Interviewer: A phenylalanine at the very start of the target chain sits beside two of the binder's leucines. The target is a radical SAM core domain-containing protein from Halomonas sp. BC04, possibly just one domain.

Target sequence: MFAAAGVERISVLDPVFHTNPARAVDVLNSIKAAGVDAKLSLQCRFETCKPEFLAALEGLDVTLEFGLQTTIEAEYRAIDRPNNMQIVGKKIQELHERQIDFEVSLIYGLPNQTLASFQASIDWCLQQQVPRVRAWPLMLLRGTPLYEQKERYGFRESLDQRIPVVVESNSFSKADNAEMARIALALEES

Starting minibinder: MTEEEEFYRQEAEEYLERHPTDERHLFIFFSREEDRNRPFVIFASENDLTPRYYSDLEDFLEQ

Structure prediction before any mutation:
Amino acid sequence: MFAAAGVERISVLDPVFHTNPARAVDVLNSIKAAGVDAKLSLQCRFETCKPEFLAALEGLDVTLEFGLQTTIEAEYRAIDRPNNMQIVGKKIQELHERQIDFEVSLIYGLPNQTLASFQASIDWCLQQQVPRVRAWPLMLLRGTPLYEQKERYGFRESLDQRIPVVVESNSFSKADNAEMARIALALEES
Amino acid sequence: MTEEEEFYRQEAEEYLERHPTDERHLFIFFSREEDRNRPFVIFASENDLTPRYYSDLEDFLEQ
């Protein structure tokens, strides 16, 4: 049962929710009409985030969560997640102009990544005045293409977690990964 | 519990691990491939991620 007094946050865990703007607008308008006060968290991608979707957010207490992962070409090509950094930058400008709250998620422990390149991705986001930057360790899920390539990249995984995370690779040491984790925690606290 | 429901429950658990909170949380999922108008709604208290179905979003919001 959905009761306004009992629910403080609604998260739509559909990463392609925004890519059908007509459906997204209908859902957002239904939430508005019901008088729901909860804070909304919506997952988005920069490349498919269209103006009509953004316009429908007016009047809602919303935060958009953008999975970027990295700004470094060698890294996003290795995970088959191509980015167009000019499009990302322009979309960030649009979010600022509309005063829409958002955060950007990065991953540390990516193939070809170094401590310096992880810092460069963070610095890029800060230069764009992203309100919050978060960073998460790379998870190697069984059955994914990246899991199948773990020997290629020299991935070593933690042994102590239900879903293992990468802690070492051909491009970064365990010590550098620990420093990236420390930086990620510092980002969360700022 | 079906495969689809188990998948969404796992997604909600992973989200809460990354975003720990004391807030009462409602997760909304939509099947992209089968029925675009039938939301999954998982009531997320600290211990209850059991999925619940509604015929459409308006029916759910009127509860």
């Amino acid at each position: 049962m959905f009761a306004a007094a009992g629910v403080e946050r609604i998260s739509v865990l559909d990463p392609v929710f925004h890519t059908n703007p007509a459906r997204a607008v209908d859902v957002l308008n239904s939430i508005k009409a019901a008088g729901v006060d909860a804070k909304l968290s919506l997952q988005c991608r920069f490349e498919t985030c269209k103006p009509e979707f953004l316009a429908a957010l007016e009047g809602l207490d919303v935060t958009l969560e953008f999975g970027l992962q990295t700004t470094i070409e060698a890294e996003y090509r290795a995970i088959d997640r191509p980015n167009n950094m000019q499009i990302v930058g322009k979309k960030i400008q649009e979010l600022h102009e509309r005063q829409i709250d958002f955060e950007v998620s990065l991953i540390y422990g990516l193939p070809n990544q170094t401590l310096a390149s992880f810092q460069a991705s963070i610095d890029w986001c800060l230069q764009q005045q992203v309100p919050r930057v978060r960073a998460w360790p790379l998870m190697l899920l069984r059955g994914t293409p990246l899991y199948e390539q773990k020997e290629r990249y020299g991935f070593r995984e933690s042994l102590d977690q239900r879903i293992p995370v990468v802690v070492e690779s051909n491009s970064f040491s365990k010590a550098d990964n620990a420093e990236m984790a420390r930086i990620a925690l510092a980002l969360e606290e700022s | 519990m079906t495969e689809e429901e188990e998948f969404y429950r796992q997604e909600a658990e992973e989200y809460l691990e990354r975003h720990p909170t004391d807030e009462r949380h409602l997760f909304i999922f939509f099947s992209r491939e089968e029925d675009r108008n039938r939301p999954f709604v998982i009531f997320a208290s600290e211990n209850d991620l059991t999925p619940r179905y509604y015929s459409d979003l308006e029916d759910f919001l009127e509860q």

How do they meet?

Designer: That phenylalanine is the target's F2. The binder's first strand pairs with the target strand running through R9 and S11, with a binder helix on either side. Structures and effects alike are computed, not measured, and come from comparing predicted interfaces.

Interviewer: Each mutation changes the binder's working design, its best version so far. What does F27S do?

Designer: F27, on the pairing strand, rests against target S11 and L13. The mutant is predicted to bind worse, with no reliable placement on the target. Serine is probably too small and polar to cover L13.

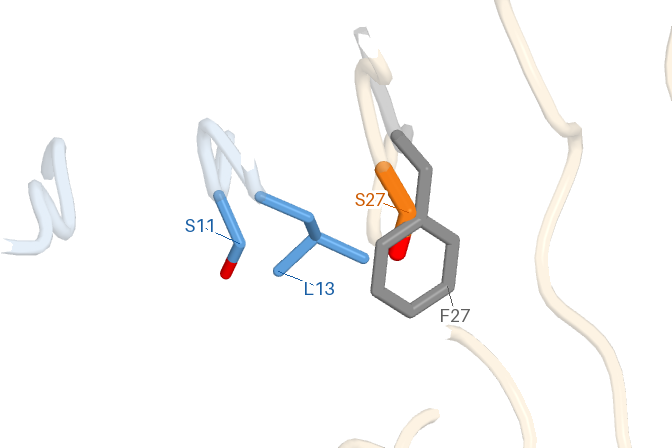
F27S beside target S11 and L13, with the old side chain gray, the new one orange and target residues blue. Dashes in these pictures mark polar contacts in a single prediction; the description keeps to bonds found in a majority of the models.

Interviewer: And R18K with E23F?

Designer: R18, in the first helix, lies against target W136. Loop residue E23 touches target E8 and forms a salt bridge with R9. Predicted binding is reduced, and the complex is uncertain. Losing either the charge pair or arginine's flat surface against tryptophan could be responsible.

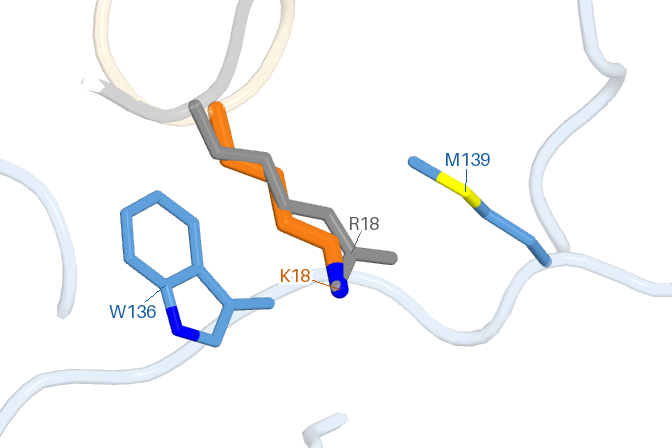
R18K with target W136 and M139.

Interviewer: What about F29I and L57A?

Designer: Strand residue F29 contacts target L13, while L57, in the second helix, meets target V27 and S30. This mutant is less likely to bind, by the model, which finds no convincing arrangement. Both side chains shrink, perhaps leaving gaps.

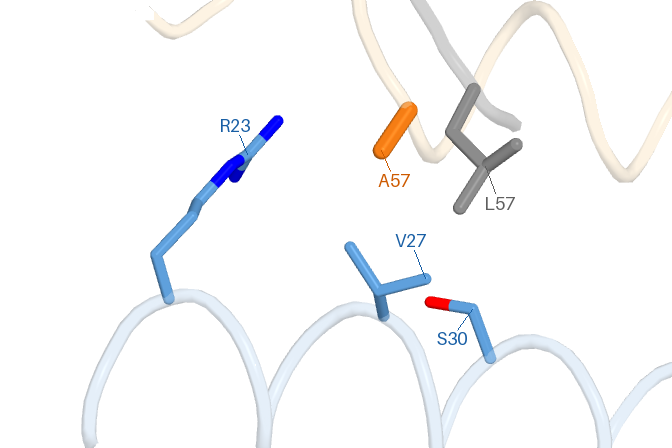
L57A with target R23, V27 and S30.

Interviewer: How do E23R, L26I and L57F fare?

Designer: E23 and L57 have the contacts just described, and strand residue L26 nestles against target F2 and I10. The combination is computed to be unfavorable, without a dependable structure. Arginine might repel target R9, though either hydrophobic swap could also fit poorly.

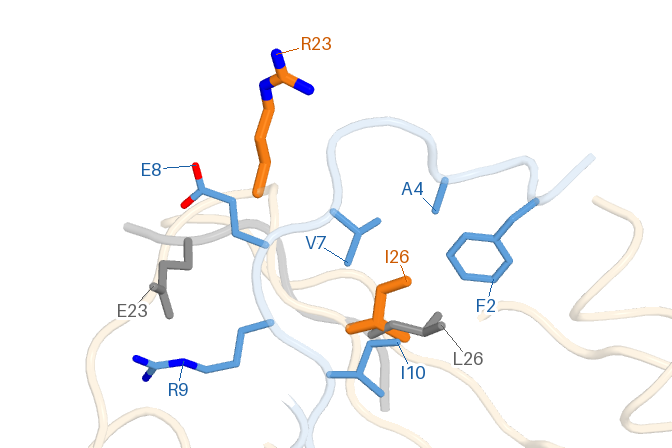
L26I and E23R near target F2, E8, R9 and I10.

Interviewer: And E14I?

Designer: E14, in the first helix, only grazes target I163. The mutant is predicted to bind more tightly and becomes the working design. I14 contacts both M139 and I163, a greasy patch that plausibly suits isoleucine better than a charged group.

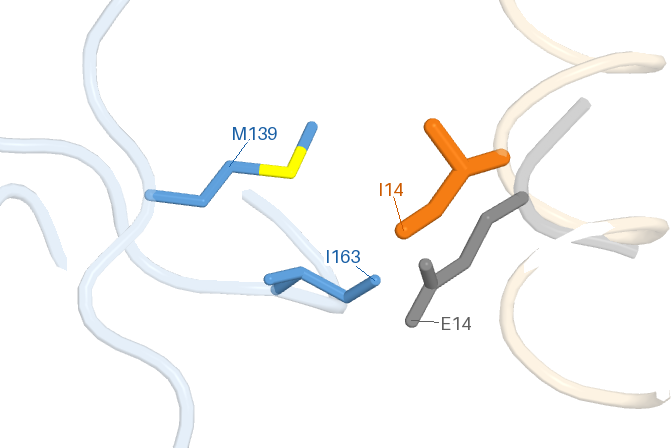
E14I with target M139 and I163.

Interviewer: What happens with R24K?

Designer: Loop residue R24 lies along target G6 and V7 and hydrogen-bonds to the backbone of A3 and A5. Its own backbone bonds to E8 and R9. The mutant is predicted to bind more weakly. Lysine keeps the A5 bond but misses A3, which may explain the drop, although contacts also shift elsewhere.

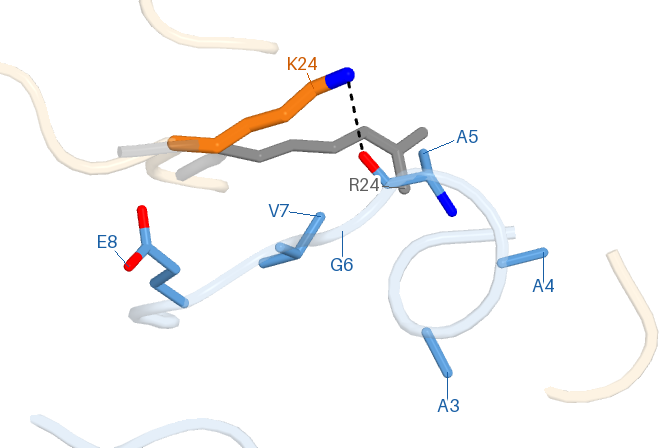
R24K beside the target loop from A3 to E8.

Interviewer: And H19Y?

Designer: H19, in the loop after the first helix, just brushes target E65, E103 and R134. Predicted binding is essentially unchanged, so the working design stays. Tyrosine hydrogen-bonds to E103 and touches W136, yet those contacts bring no clear gain.

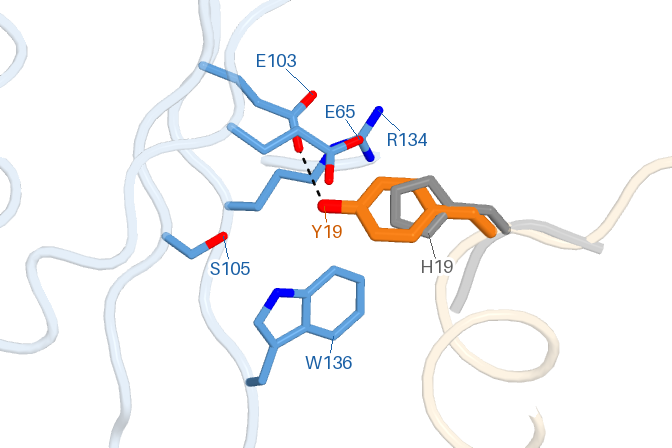
H19Y among target E65, E103, R134 and W136.

Interviewer: What about R24I with Y54F?

Designer: R24 holds that target loop, while Y54, on the third strand, scarcely reaches target F2. The mutant is predicted to bind far worse, and its placement is unresolved. Isoleucine's side chain cannot donate hydrogen bonds, a likely cost, though Y54F may contribute.

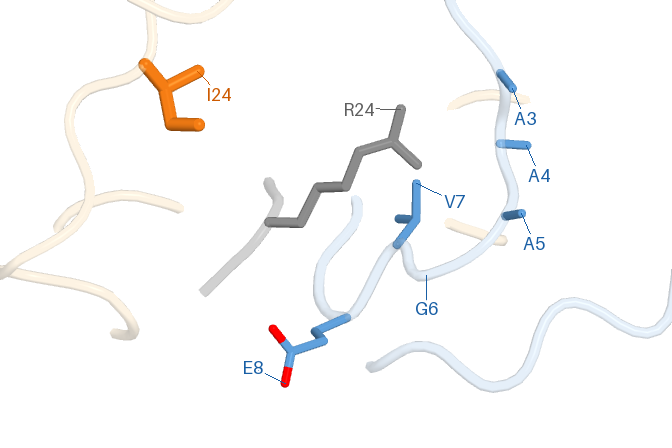
R24I, laid onto the earlier design's pose, beside target A3 to E8.

Interviewer: And R24F, H25G and R52F?

Designer: Next to R24, strand residue H25 touches target R9 and hydrogen-bonds to S11. R52, on the third strand, contacts target F2. Together the mutations are computed to be unfavorable. F52 still meets F2, but F24 loses the A3 and A5 bonds and G25 loses the S11 bond. Either loss could matter, as could glycine's flexibility.

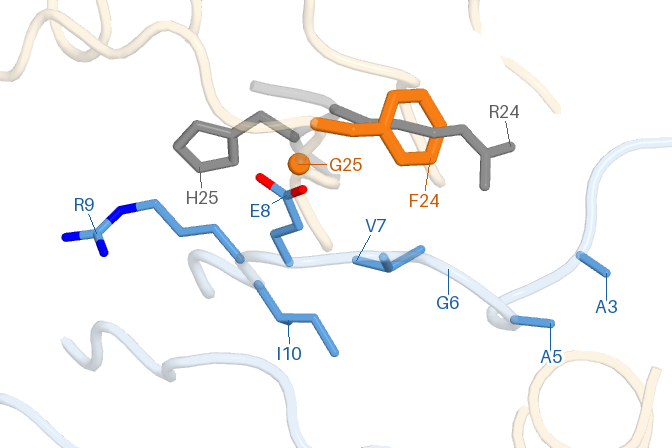
R24F and H25G near target A3, A5, V7 and R9.

Interviewer: What if H19Y and R24K come together with E62S?

Designer: H19 and R24 sit as before, and E62, in the second helix, touches target A34. Predicted binding is improved, and all three enter the working design. Y19 engages E103 and W136, K24 now reaches both A3 and A5, and S62 largely withdraws from A34. Neither H19Y nor R24K helps alone, but E62S is never tested separately, so the credit stays with the combination.

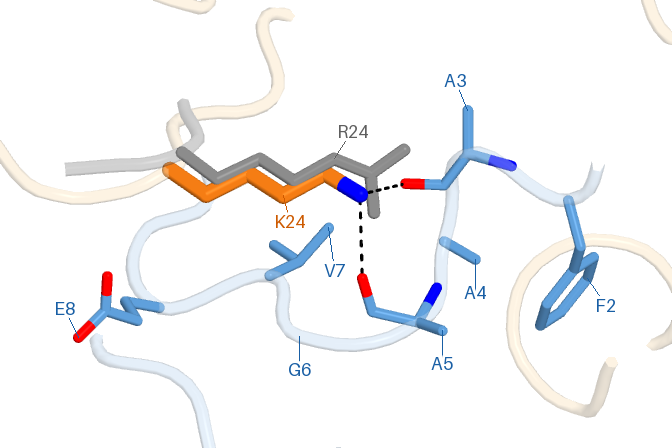
R24K beside target F2 to E8.

Interviewer: And K24D?

Designer: K24 bonds to the target backbone at A3 and A5 and lies along G6 and V7. This mutant is predicted to bind worse. Aspartate keeps only the bonds made through its backbone. It is probably too short, and its negative charge is poorly suited to backbone carbonyls.

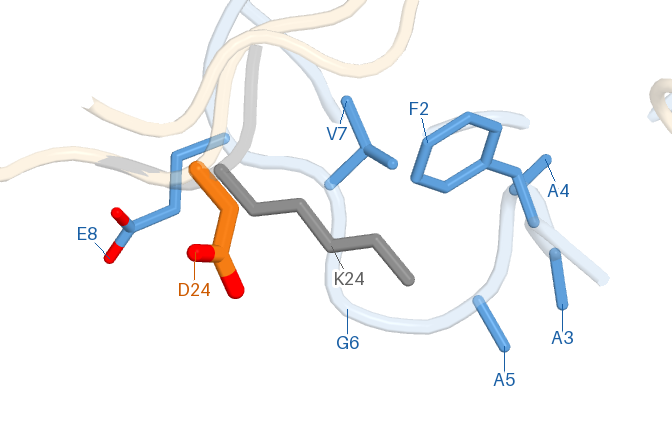
K24D beside target F2 to E8.

Interviewer: How about F27L with Y54Q?

Designer: F27 rests on target S11 and L13, while Y54 has no consistent partner. The mutant is predicted to bind better, so both mutations are carried forward. L27 still covers L13, Q54 makes no lasting contact, and binder Y15 gains a hydrogen bond to S11. Position 27 seems to need hydrophobic bulk more than a ring, though either mutation could supply the gain.

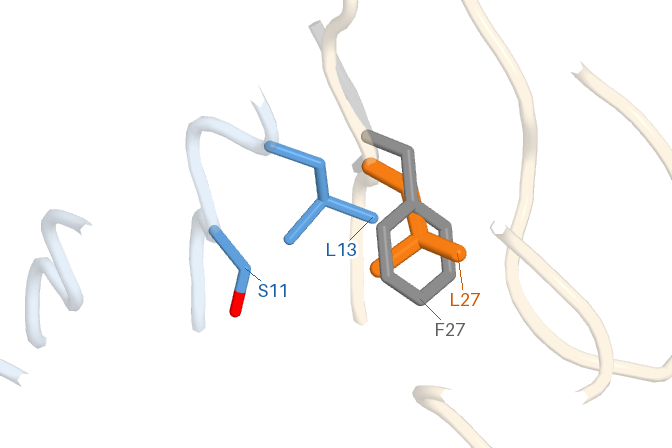
F27L with target S11 and L13.

Interviewer: What do E13Y, I14M and L26V do?

Designer: E13, in the first helix, forms a salt bridge with target R162. I14 touches target M139 and I163, and L26 meets F2, V7 and I10. Predicted binding is greatly reduced. M14 keeps its partners, but Y13 loses the bridge and V26 falls short of F2 and I10. Those losses are the likeliest causes.

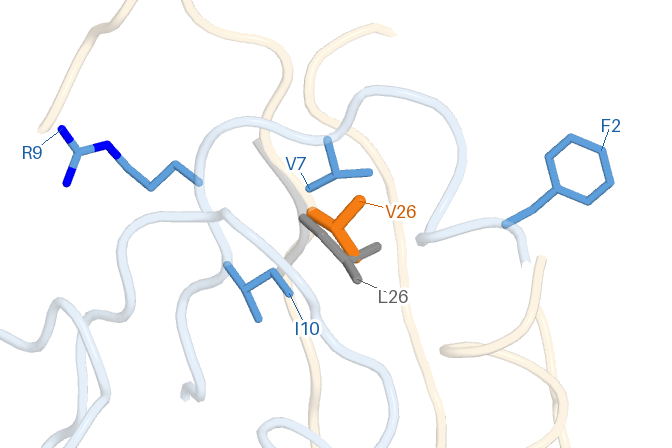
L26V with target F2, V7, R9 and I10.

Interviewer: And K24R with F30W?

Designer: K24 holds the target loop, and strand residue F30 sits against target V12, D14, F17 and V27. The mutant is much less likely to bind, by the model. The binder shifts, W30 trades D14 for R23, and R24 bonds to G6 instead of A3 and A5. Since arginine fits earlier designs, tryptophan's bulk is the stronger suspect, though it is not isolated.

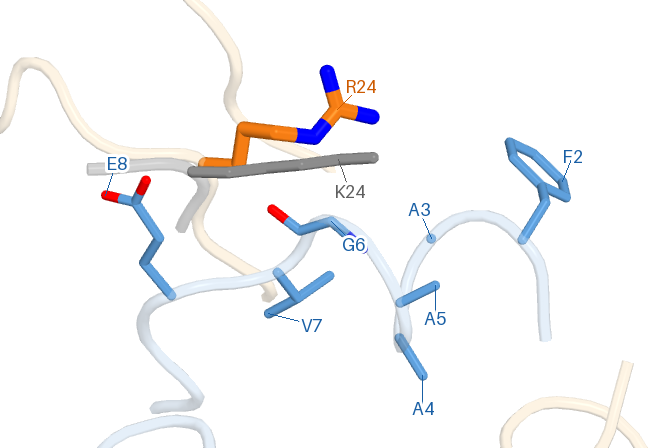
K24R beside target F2 to E8.

Interviewer: What about K24M with L26S?

Designer: Both original residues touch target F2 and V7, with K24 also bonding to A3 and A5, and L26 reaching I10. The mutant is predicted to bind far more weakly. M24 loses those two bonds and S26 loses all its packing. The strands still pair, suggesting that backbone pairing alone is insufficient.

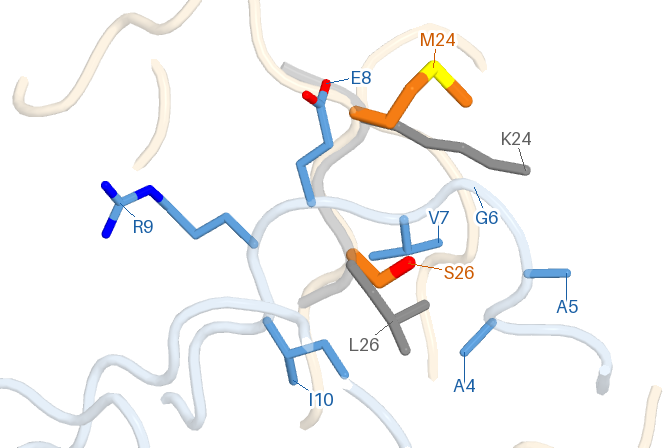
K24M and L26S near target A5, V7, R9 and I10.

Interviewer: Which design comes out best?

Designer: The one carrying E14I, H19Y, R24K, F27L, Y54Q and E62S. It is predicted to bind far better than the start, with a confidently modelled interface.

Final sequence: MTEEEEFYRQEAEIYLERYPTDEKHLLIFFSREEDRNRPFVIFASENDLTPRYQSDLEDFLSQ

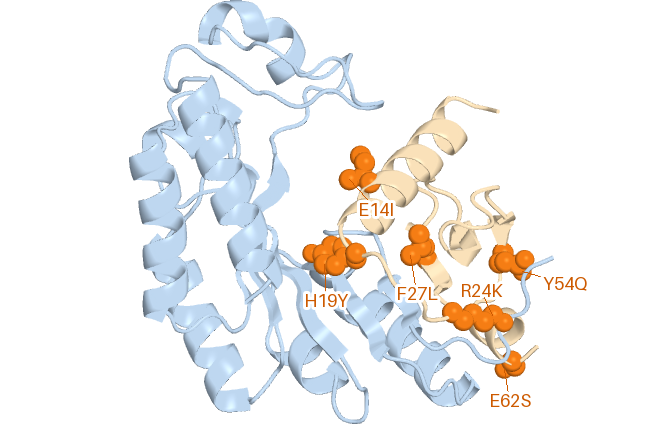
The final complex, with the target pale blue, the binder pale orange and side chains that differ from the start as orange spheres.

Interviewer: What does this target want from a binder?

Designer: The predictions favor a strand paired with target R9 to L13 and lined with hydrophobic side chains: leucine at binder position 26, leucine or phenylalanine at 27, and phenylalanine at 29 and 30. They favor isoleucine at 14 against target M139 and I163, and a long, positive hydrogen-bond donor at 24, with lysine or arginine depending on context. Less certainly, since these only change alongside other mutations, they favor keeping binder E13 and E23 opposite target arginines, R18 against W136 and H25 against S11. They argue against aspartate at 24 and serine at 27, and probably against a nonpolar residue at 24, a smaller one at 26 or a larger one at 30.